A binder for this putative TonB box-like protein has to cover a surface made largely of beta strands, where aromatic and aliphatic side chains sit among charged groups and backbone atoms. The problem is to bury the greasy parts without crowding them or leaving polar groups unpartnered. All structures and binding outcomes here are computational estimates, and none has been measured.

Target: MFYRHYKGNDYYVLGVVKQGVNPEKAKGYLSATHTETGHVQPVFLYENGFHANIDDSLILYIDTQGNYWLRPEEMFFEYVEVDGQSVRRFTPFNPRTMGGN

Starting binder, 89 residues: SEQRKKAEKFVDEVRKDMSGKDGKGDPKKAAKKLKKYLEKVKKEDDDKAVFYFAFLIGAIDKALKNEKASSKQYYSTFEAVLMIVADLL

Here is the predicted structure of the unmutated complex.
């Protein structure tokens, strides 16, 4: 699902990352950067989604340059104050409706 | 939709090229094939939604530039790209 950050940058959410890692069962992996710690860690792809060795519920998303990010789920969906107004940190949008009929 | 069904079939073909038979897949060849497909759709379609194919082309190019990228990293990059393609088409 596509999201727009309140500063205007666009992202795609790949899913919520699940706890528990068995590297032998992973079909793939990617490296993602945690937005709050700056730590780079592997995220493993299984049949049922993305998994990592994590303590928190994290959103995995990609930017327009192909970088992968991890952000606390609560923080991803929270509201922030911008110029005295409460706005979503990330707002969902559908790129197909922007292209017309 | 018909266009979505065509994209899903193309996704399955790319997955086969990447993994191959008995682990003999060519993930770099599959990545180039997918990039070429995305560039063709972006060129032929005036829809603003094709602007977001830049996500996919960028992710593929980043993987192709990493000469040490493993097959598992290509596979994960492809799954992310293919999820986005399915939502765009």
């Amino acid at each position: 699902m596509f999201y727009r950050h309140y500063k205007g940058n666009d992202y795609y959410v790949l899913g919520v990352v699940k706890q528990g890692v068995n590297p032998e069962k992973a079909k793939g992996y990617l490296s993602a950067t945690h937005t709050e710690t700056g730590h780079v860690q592997p995220v493993f792809l299984y049949e049922n989604g993305f998994h990592a060795n994590i303590d928190d519920s994290l959103i995995l998303y990609i930017d327009t340059q192909g970088n992968y990010w991890l952000r606390p789920e609560e923080m991803f969906f929270e509201y922030v104050e911008v110029d005295g107004q409460s706005v979503r940190r990330f707002t969902p949008f559908n790129p197909r409706t922007m292209g017309g009929n | 939709s018909e266009q979505r069904k065509k994209a899903e079939k193309f996704v399955d073909e790319v997955r086969k090229d990447m993994s191959g038979k008995d682990g003999k897949g060519d993930p770099k060849k599959a990545a180039k094939k997918l990039k070429k497909y995305l560039e063709k759709v972006k060129k032929e379609d005036d829809d603003k939604a094709v602007f977001y194919f830049a996500f996919l082309i960028g992710a593929i190019d980043k993987a192709l530039k990493n000469e040490k990228a493993s097959s598992k990293q290509y596979y994960s990059t492809f799954e992310a790209v293919l999820m986005i393609v399915a939502d765009l088409l």

The binder makes contact mainly through its third and fourth helices. Each mutant is built on the baseline, meaning the best design so far, and compared with it. Mutations always refer to the binder.

The first mutation is tyrosine 52 to leucine, in helix 3. The tyrosine lies against target Phe2, Asp10, Phe93 and Pro95 and hydrogen-bonds to Arg4 and Asp10. Here's the takeaway: predicted binding deteriorates. No reliable complex emerges, plausibly because leucine supplies neither the broad ring nor the hydroxyl that suit this mixed patch.

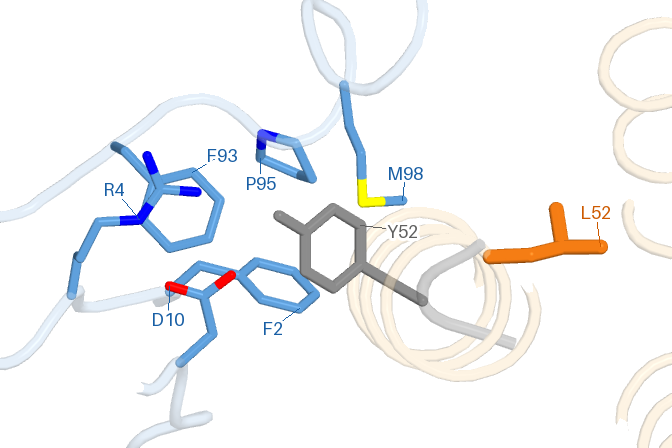
Tyrosine 52 to leucine near target Phe2, Arg4, Asp10 and Phe93, with the old side chain gray, the new one orange and target residues blue. In every panel, a dashed line is a polar contact in that particular model; the text counts only contacts that most of the models share.

Serine 76 to tryptophan replaces a helix 4 residue that touches target Gly28, Tyr29 and Leu30 and hydrogen-bonds to the Tyr29 backbone. Bottom line: poorer predicted binding. The mutant has no dependable placement on the target, and the rigid indole may be too bulky here.

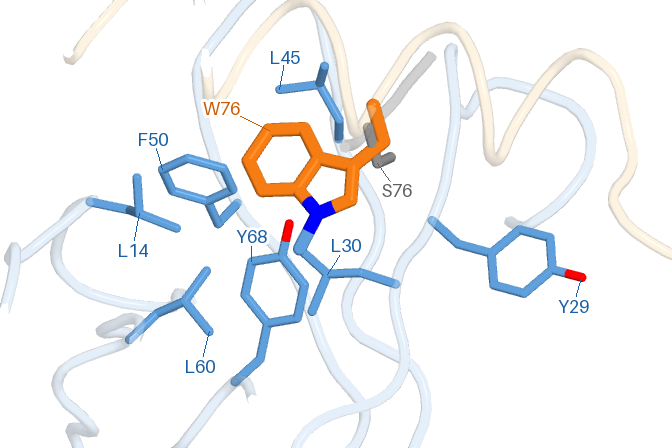
Serine 76 to tryptophan near target Tyr29, Leu30, Leu45 and Phe50.

Serine 76 to glutamine is paired with alanine 80 to phenylalanine, one turn along, where the alanine contacts target Leu14. This mutant is predicted to show weaker binding than the baseline. Its docking is uncertain. A buried amide or an oversized ring could be responsible, but the pair cannot tell us which.

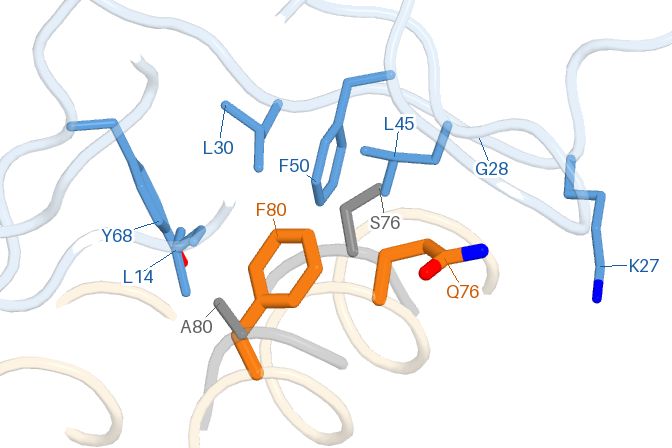
Serine 76 to glutamine and alanine 80 to phenylalanine near target Leu14, Leu30 and Tyr68.

Next come aspartate 47 to asparagine and leucine 88 to arginine. Asp47, in a loop, grazes target Arg96, while Leu88 rests on target Phe2 and Pro95 and bonds to Arg96 through its own backbone. With both in place, predicted binding falls, and no convincing complex forms. Removing a negative charge and adding a positive one near that arginine may be unfavorable, as may losing the leucine's packing.

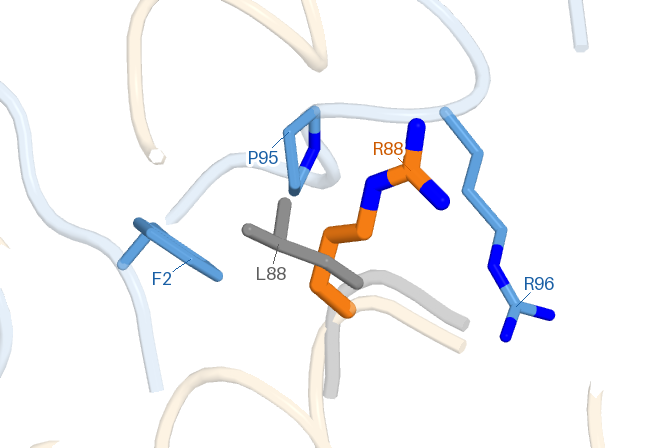
Leucine 88 to arginine beside target Phe2, Pro95 and Arg96.

Serine 76 to methionine revisits the position against target Gly28, Tyr29 and Leu30. With methionine installed, the binder is expected to prove superior, and this becomes the baseline. The serine's hydrogen bond goes, but methionine keeps those neighbors and reaches target Leu45 and Phe50. A flexible, nonpolar chain probably fits where rigid tryptophan or polar glutamine would struggle. Elsewhere, binder Asp45 gains a salt bridge to target Arg96, and binder Lys62 loses its bond to target Asn67.

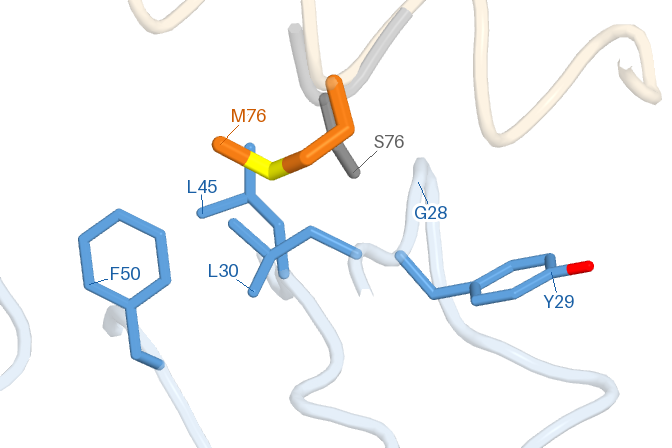
Serine 76 to methionine among target Tyr29, Leu30, Leu45 and Phe50.

Lysine 72 to glutamate reverses a charge in helix 4. The lysine hydrogen-bonds to the backbone of target Pro23 and Ala26, touches Gly28 and Tyr29, and shares a main-chain bond with Tyr29. The takeaway is that modelled binding deteriorates. Glutamate keeps the packing but none of those bonds, and the binder's Asp45 salt bridge disappears. A carboxylate cannot donate hydrogen bonds to backbone carbonyls, which likely contributes.

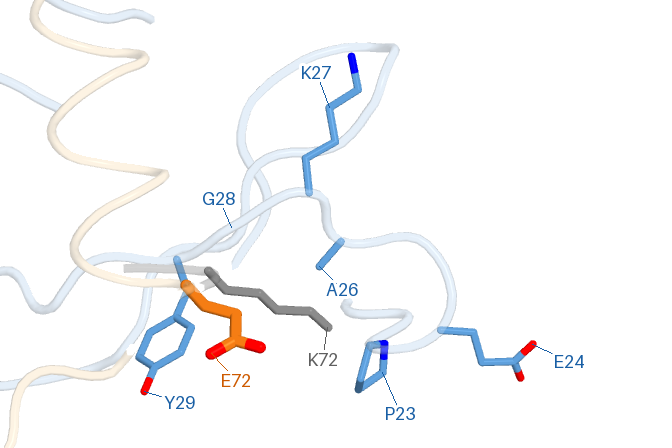
Lysine 72 to glutamate near target Pro23, Ala26, Gly28 and Tyr29.

Serine 70 to arginine alters a loop residue that only brushes target Tyr29. Bottom line: much poorer predicted binding, with no trustworthy complex. The serine's slight contact doesn't explain so large an effect.

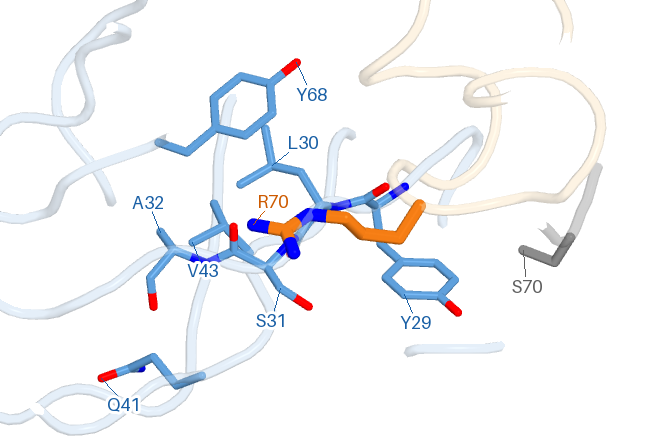
Serine 70 to arginine, overlaid on the baseline's pose near target Tyr29, Leu30 and Gln41.

Lysine 48 to tryptophan and phenylalanine 55 to tyrosine both lie in helix 3. Lys48 touches target Gly99, and Phe55 meets target Thr64 and Gly66. The mutant is expected to show weaker binding than the baseline. Tryptophan leans on target Arg96, and tyrosine bonds to the target's Asp10 backbone while contacting Tyr11, Asp63 and Thr64. However, binder Asp45 loses its salt bridge to Arg96, perhaps displaced by the indole.

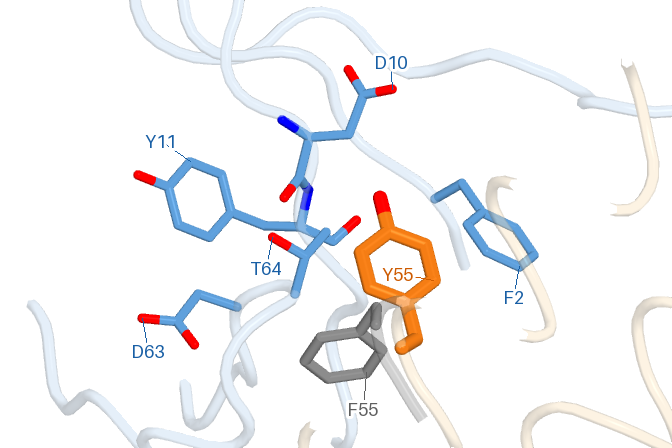
Phenylalanine 55 to tyrosine near target Asp10, Tyr11 and Thr64, with the old binder overlaid on the new pose.

Phenylalanine 55 to tyrosine now accompanies phenylalanine 51 to methionine. Both original rings touch target Thr64, and Phe55 also reaches Gly66. With these in place, predicted binding stays about level, so the baseline stands. Methionine has no lasting target contact and tyrosine keeps only Thr64, suggesting that the lost contacts matter little.

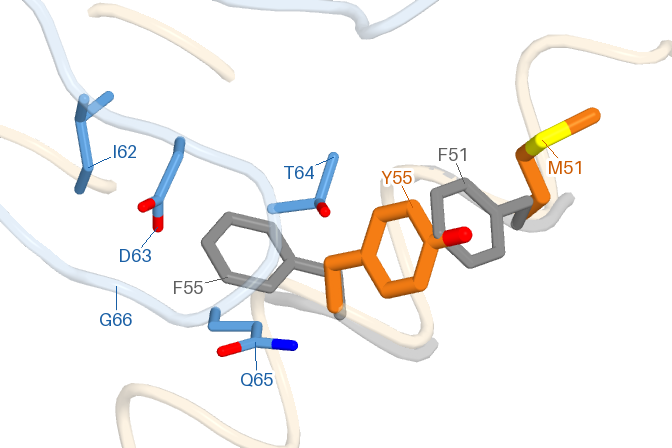
Phenylalanine 51 to methionine and phenylalanine 55 to tyrosine near target Asp63, Thr64 and Gly66.

Leucine 88 to histidine changes just the helix 4 residue lying on target Phe2 and Pro95. With histidine installed, the binder is expected to prove far inferior. It has no reliable docking position. Together with the arginine mutant, this suggests that the patch prefers a nonpolar partner.

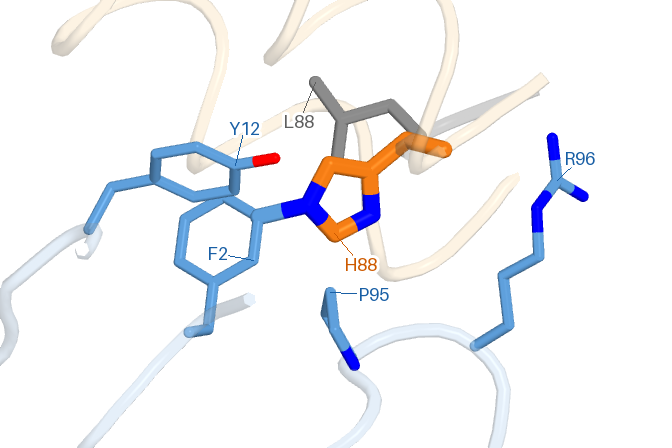
Leucine 88 to histidine near target Phe2, Tyr12, Pro95 and Arg96.

Phenylalanine 51 to methionine returns with alanine 80 to valine, changing residues that contact target Thr64 and Leu14, respectively. Here's the takeaway: predicted binding improves, and both mutations join the baseline. Met51 again makes no persistent contact, Val80 reaches target Tyr68 as well as Leu14, and binder Met83 gains target Phe50. Valine plausibly fills a gap too small for phenylalanine, though neither mutation is tested alone.

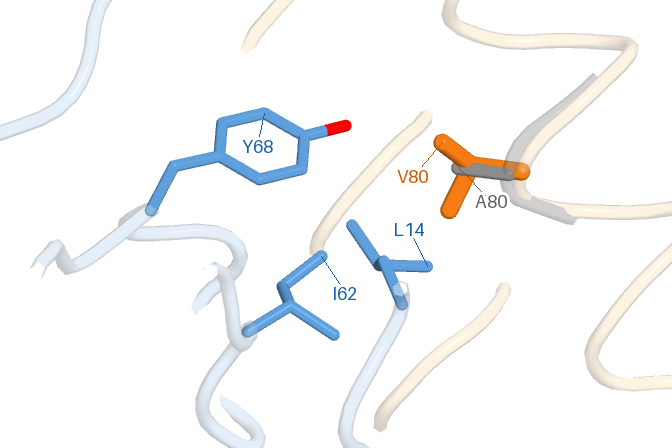
Alanine 80 to valine beside target Leu14, Ile62 and Tyr68.

Lysine 62 to serine is combined with valine 85 to leucine. In this baseline, Lys62 touches target Gly66 and hydrogen-bonds to Asn67, while Val85 has no regular target partner. Bottom line: improved predicted binding, so both are carried forward. Serine bonds to the target's Gly66 backbone, and Leu85 stays out of the interface. A short side chain may form its bond at less cost in flexibility, but leucine could also help by stabilizing helix 4.

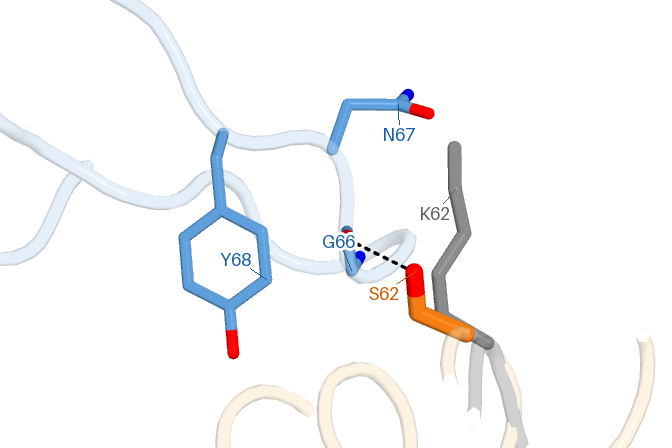
Lysine 62 to serine near target Gly66, Asn67 and Tyr68.

Lysine 48 to tryptophan with phenylalanine 55 to tyrosine is retried on this baseline. Lys48 now skims target Met98, and Phe55 nestles among target Phe2, Asp10, Tyr11, Tyr12, Ile62, Asp63 and Thr64. The mutant is predicted to show far weaker binding than the baseline. Tryptophan hardly reaches target Arg96. Tyrosine bonds to the Asp10 backbone but loses Tyr11, Tyr12 and Ile62, and binder Tyr52 loses its bond to target Arg4. The hydroxyl may disturb a now snug fit, although tryptophan could share the blame.

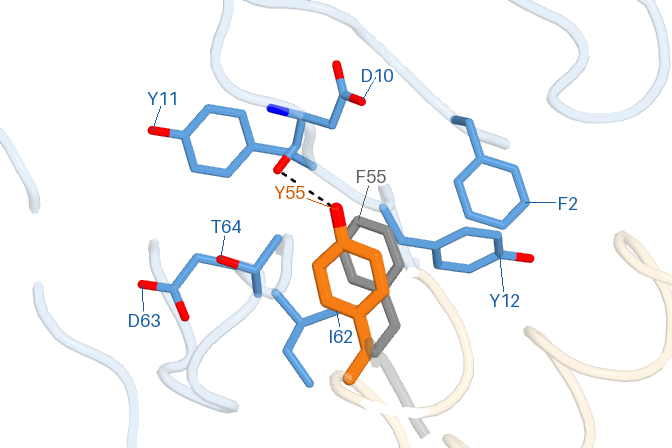
Phenylalanine 55 to tyrosine among target Phe2, Asp10, Tyr12 and Ile62.

Valine 14 to leucine affects a helix 1 residue with no sustained target contact. With leucine in place, predicted binding stays roughly level, and the baseline is kept. Binder Tyr52 picks up target Phe2, but the leucine itself stays clear, as fits a conservative change away from the interface.

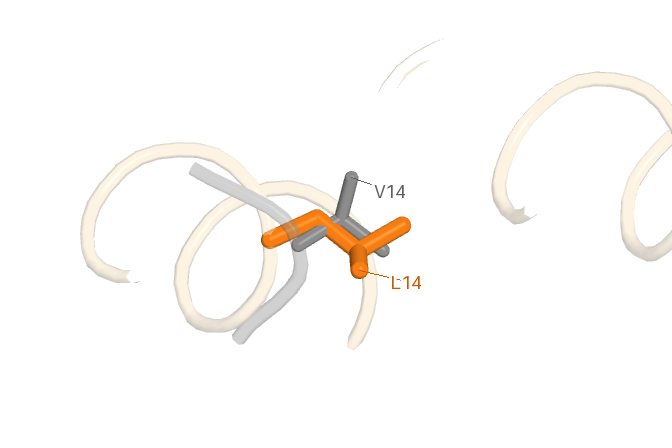
Valine 14 to leucine, with no target residue close enough to draw.

Alanine 59 to glycine comes with leucine 89 to valine. Ala59, in helix 3, lightly touches target Ile62, Gly66 and Tyr68, and the terminal Leu89 grazes target Arg96. With both installed, the binder is expected to prove far inferior. Glycine retains only a faint Gly66 contact. Valine's backbone bonds to Arg96, but binder Tyr52 and Ser62 lose their bonds to target Arg4 and Gly66. Glycine may loosen the helix carrying both, though its effect isn't isolated.

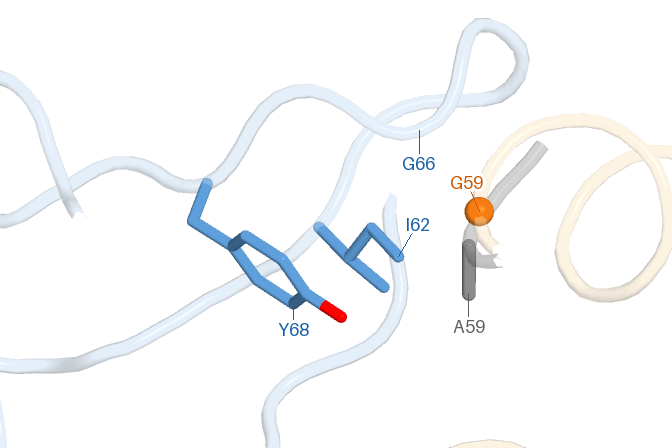
Alanine 59 to glycine near target Ile62, Gly66 and Tyr68.

Phenylalanine 55 to tyrosine is paired with leucine 88 to isoleucine, changing the enclosed ring and the residue on target Phe2 and Pro95. The takeaway is that predicted binding deteriorates sharply. Tyrosine bonds to the target's Asp10 backbone but gives up Tyr11 and Tyr12. Isoleucine keeps Phe2 while losing Pro95 and the backbone bond to Arg96. Binder Tyr52 and Ser62 also lose their hydrogen bonds. Either mutation could be responsible, but shape may matter at position 88 as well as hydrophobicity.

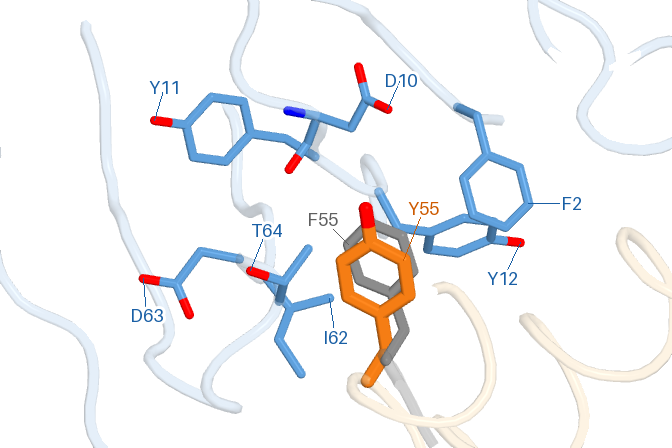
Phenylalanine 55 to tyrosine near target Asp10, Tyr11, Tyr12 and Thr64.

The best design carries phenylalanine 51 to methionine, lysine 62 to serine, serine 76 to methionine, alanine 80 to valine and valine 85 to leucine. It is predicted to bind far better than the start, with a confidently modelled interface.

Final binder: SEQRKKAEKFVDEVRKDMSGKDGKGDPKKAAKKLKKYLEKVKKEDDDKAVMYFAFLIGAIDSALKNEKASSKQYYMTFEVVLMILADLL

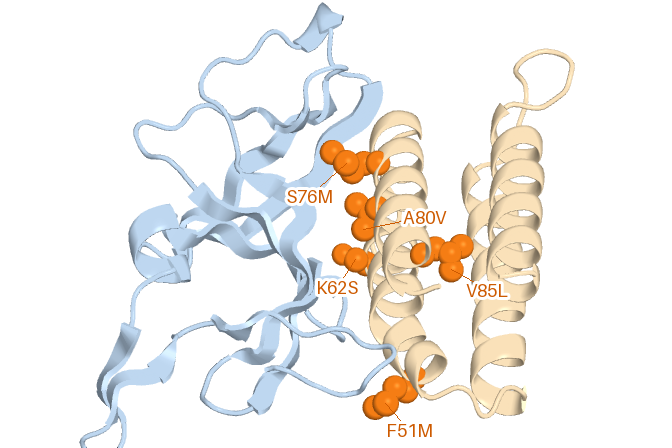
The final complex, with the target pale blue, the binder pale orange and the mutated side chains as orange spheres.

The predictions favor a well-fitted nonpolar face on helix 4: flexible Met76 against target Leu30, Leu45 and Phe50, modest Val80 against target Leu14 and Tyr68, and Leu88 on target Phe2 and Pro95. Binder Met83, Ile84 and Asp87 also engage target Tyr12, though they are never varied. On helix 3, the predictions favor Tyr52 bonding to target Arg4 and Phe55 in its enclosed site. Binder Lys72 and Ser62 add hydrogen bonds to the target backbone, with the support for serine coming only from a double mutant.

The same predictions argue against tryptophan at binder position 76, leucine at 52, glutamate at 72, arginine at 70 and histidine at 88. On paired evidence alone, they also discourage phenylalanine at 80, glutamine at 76, glycine at 59, tryptophan at 48, and arginine or isoleucine at 88. Tyrosine at 55 never improves a prediction, even when it adds a hydrogen bond.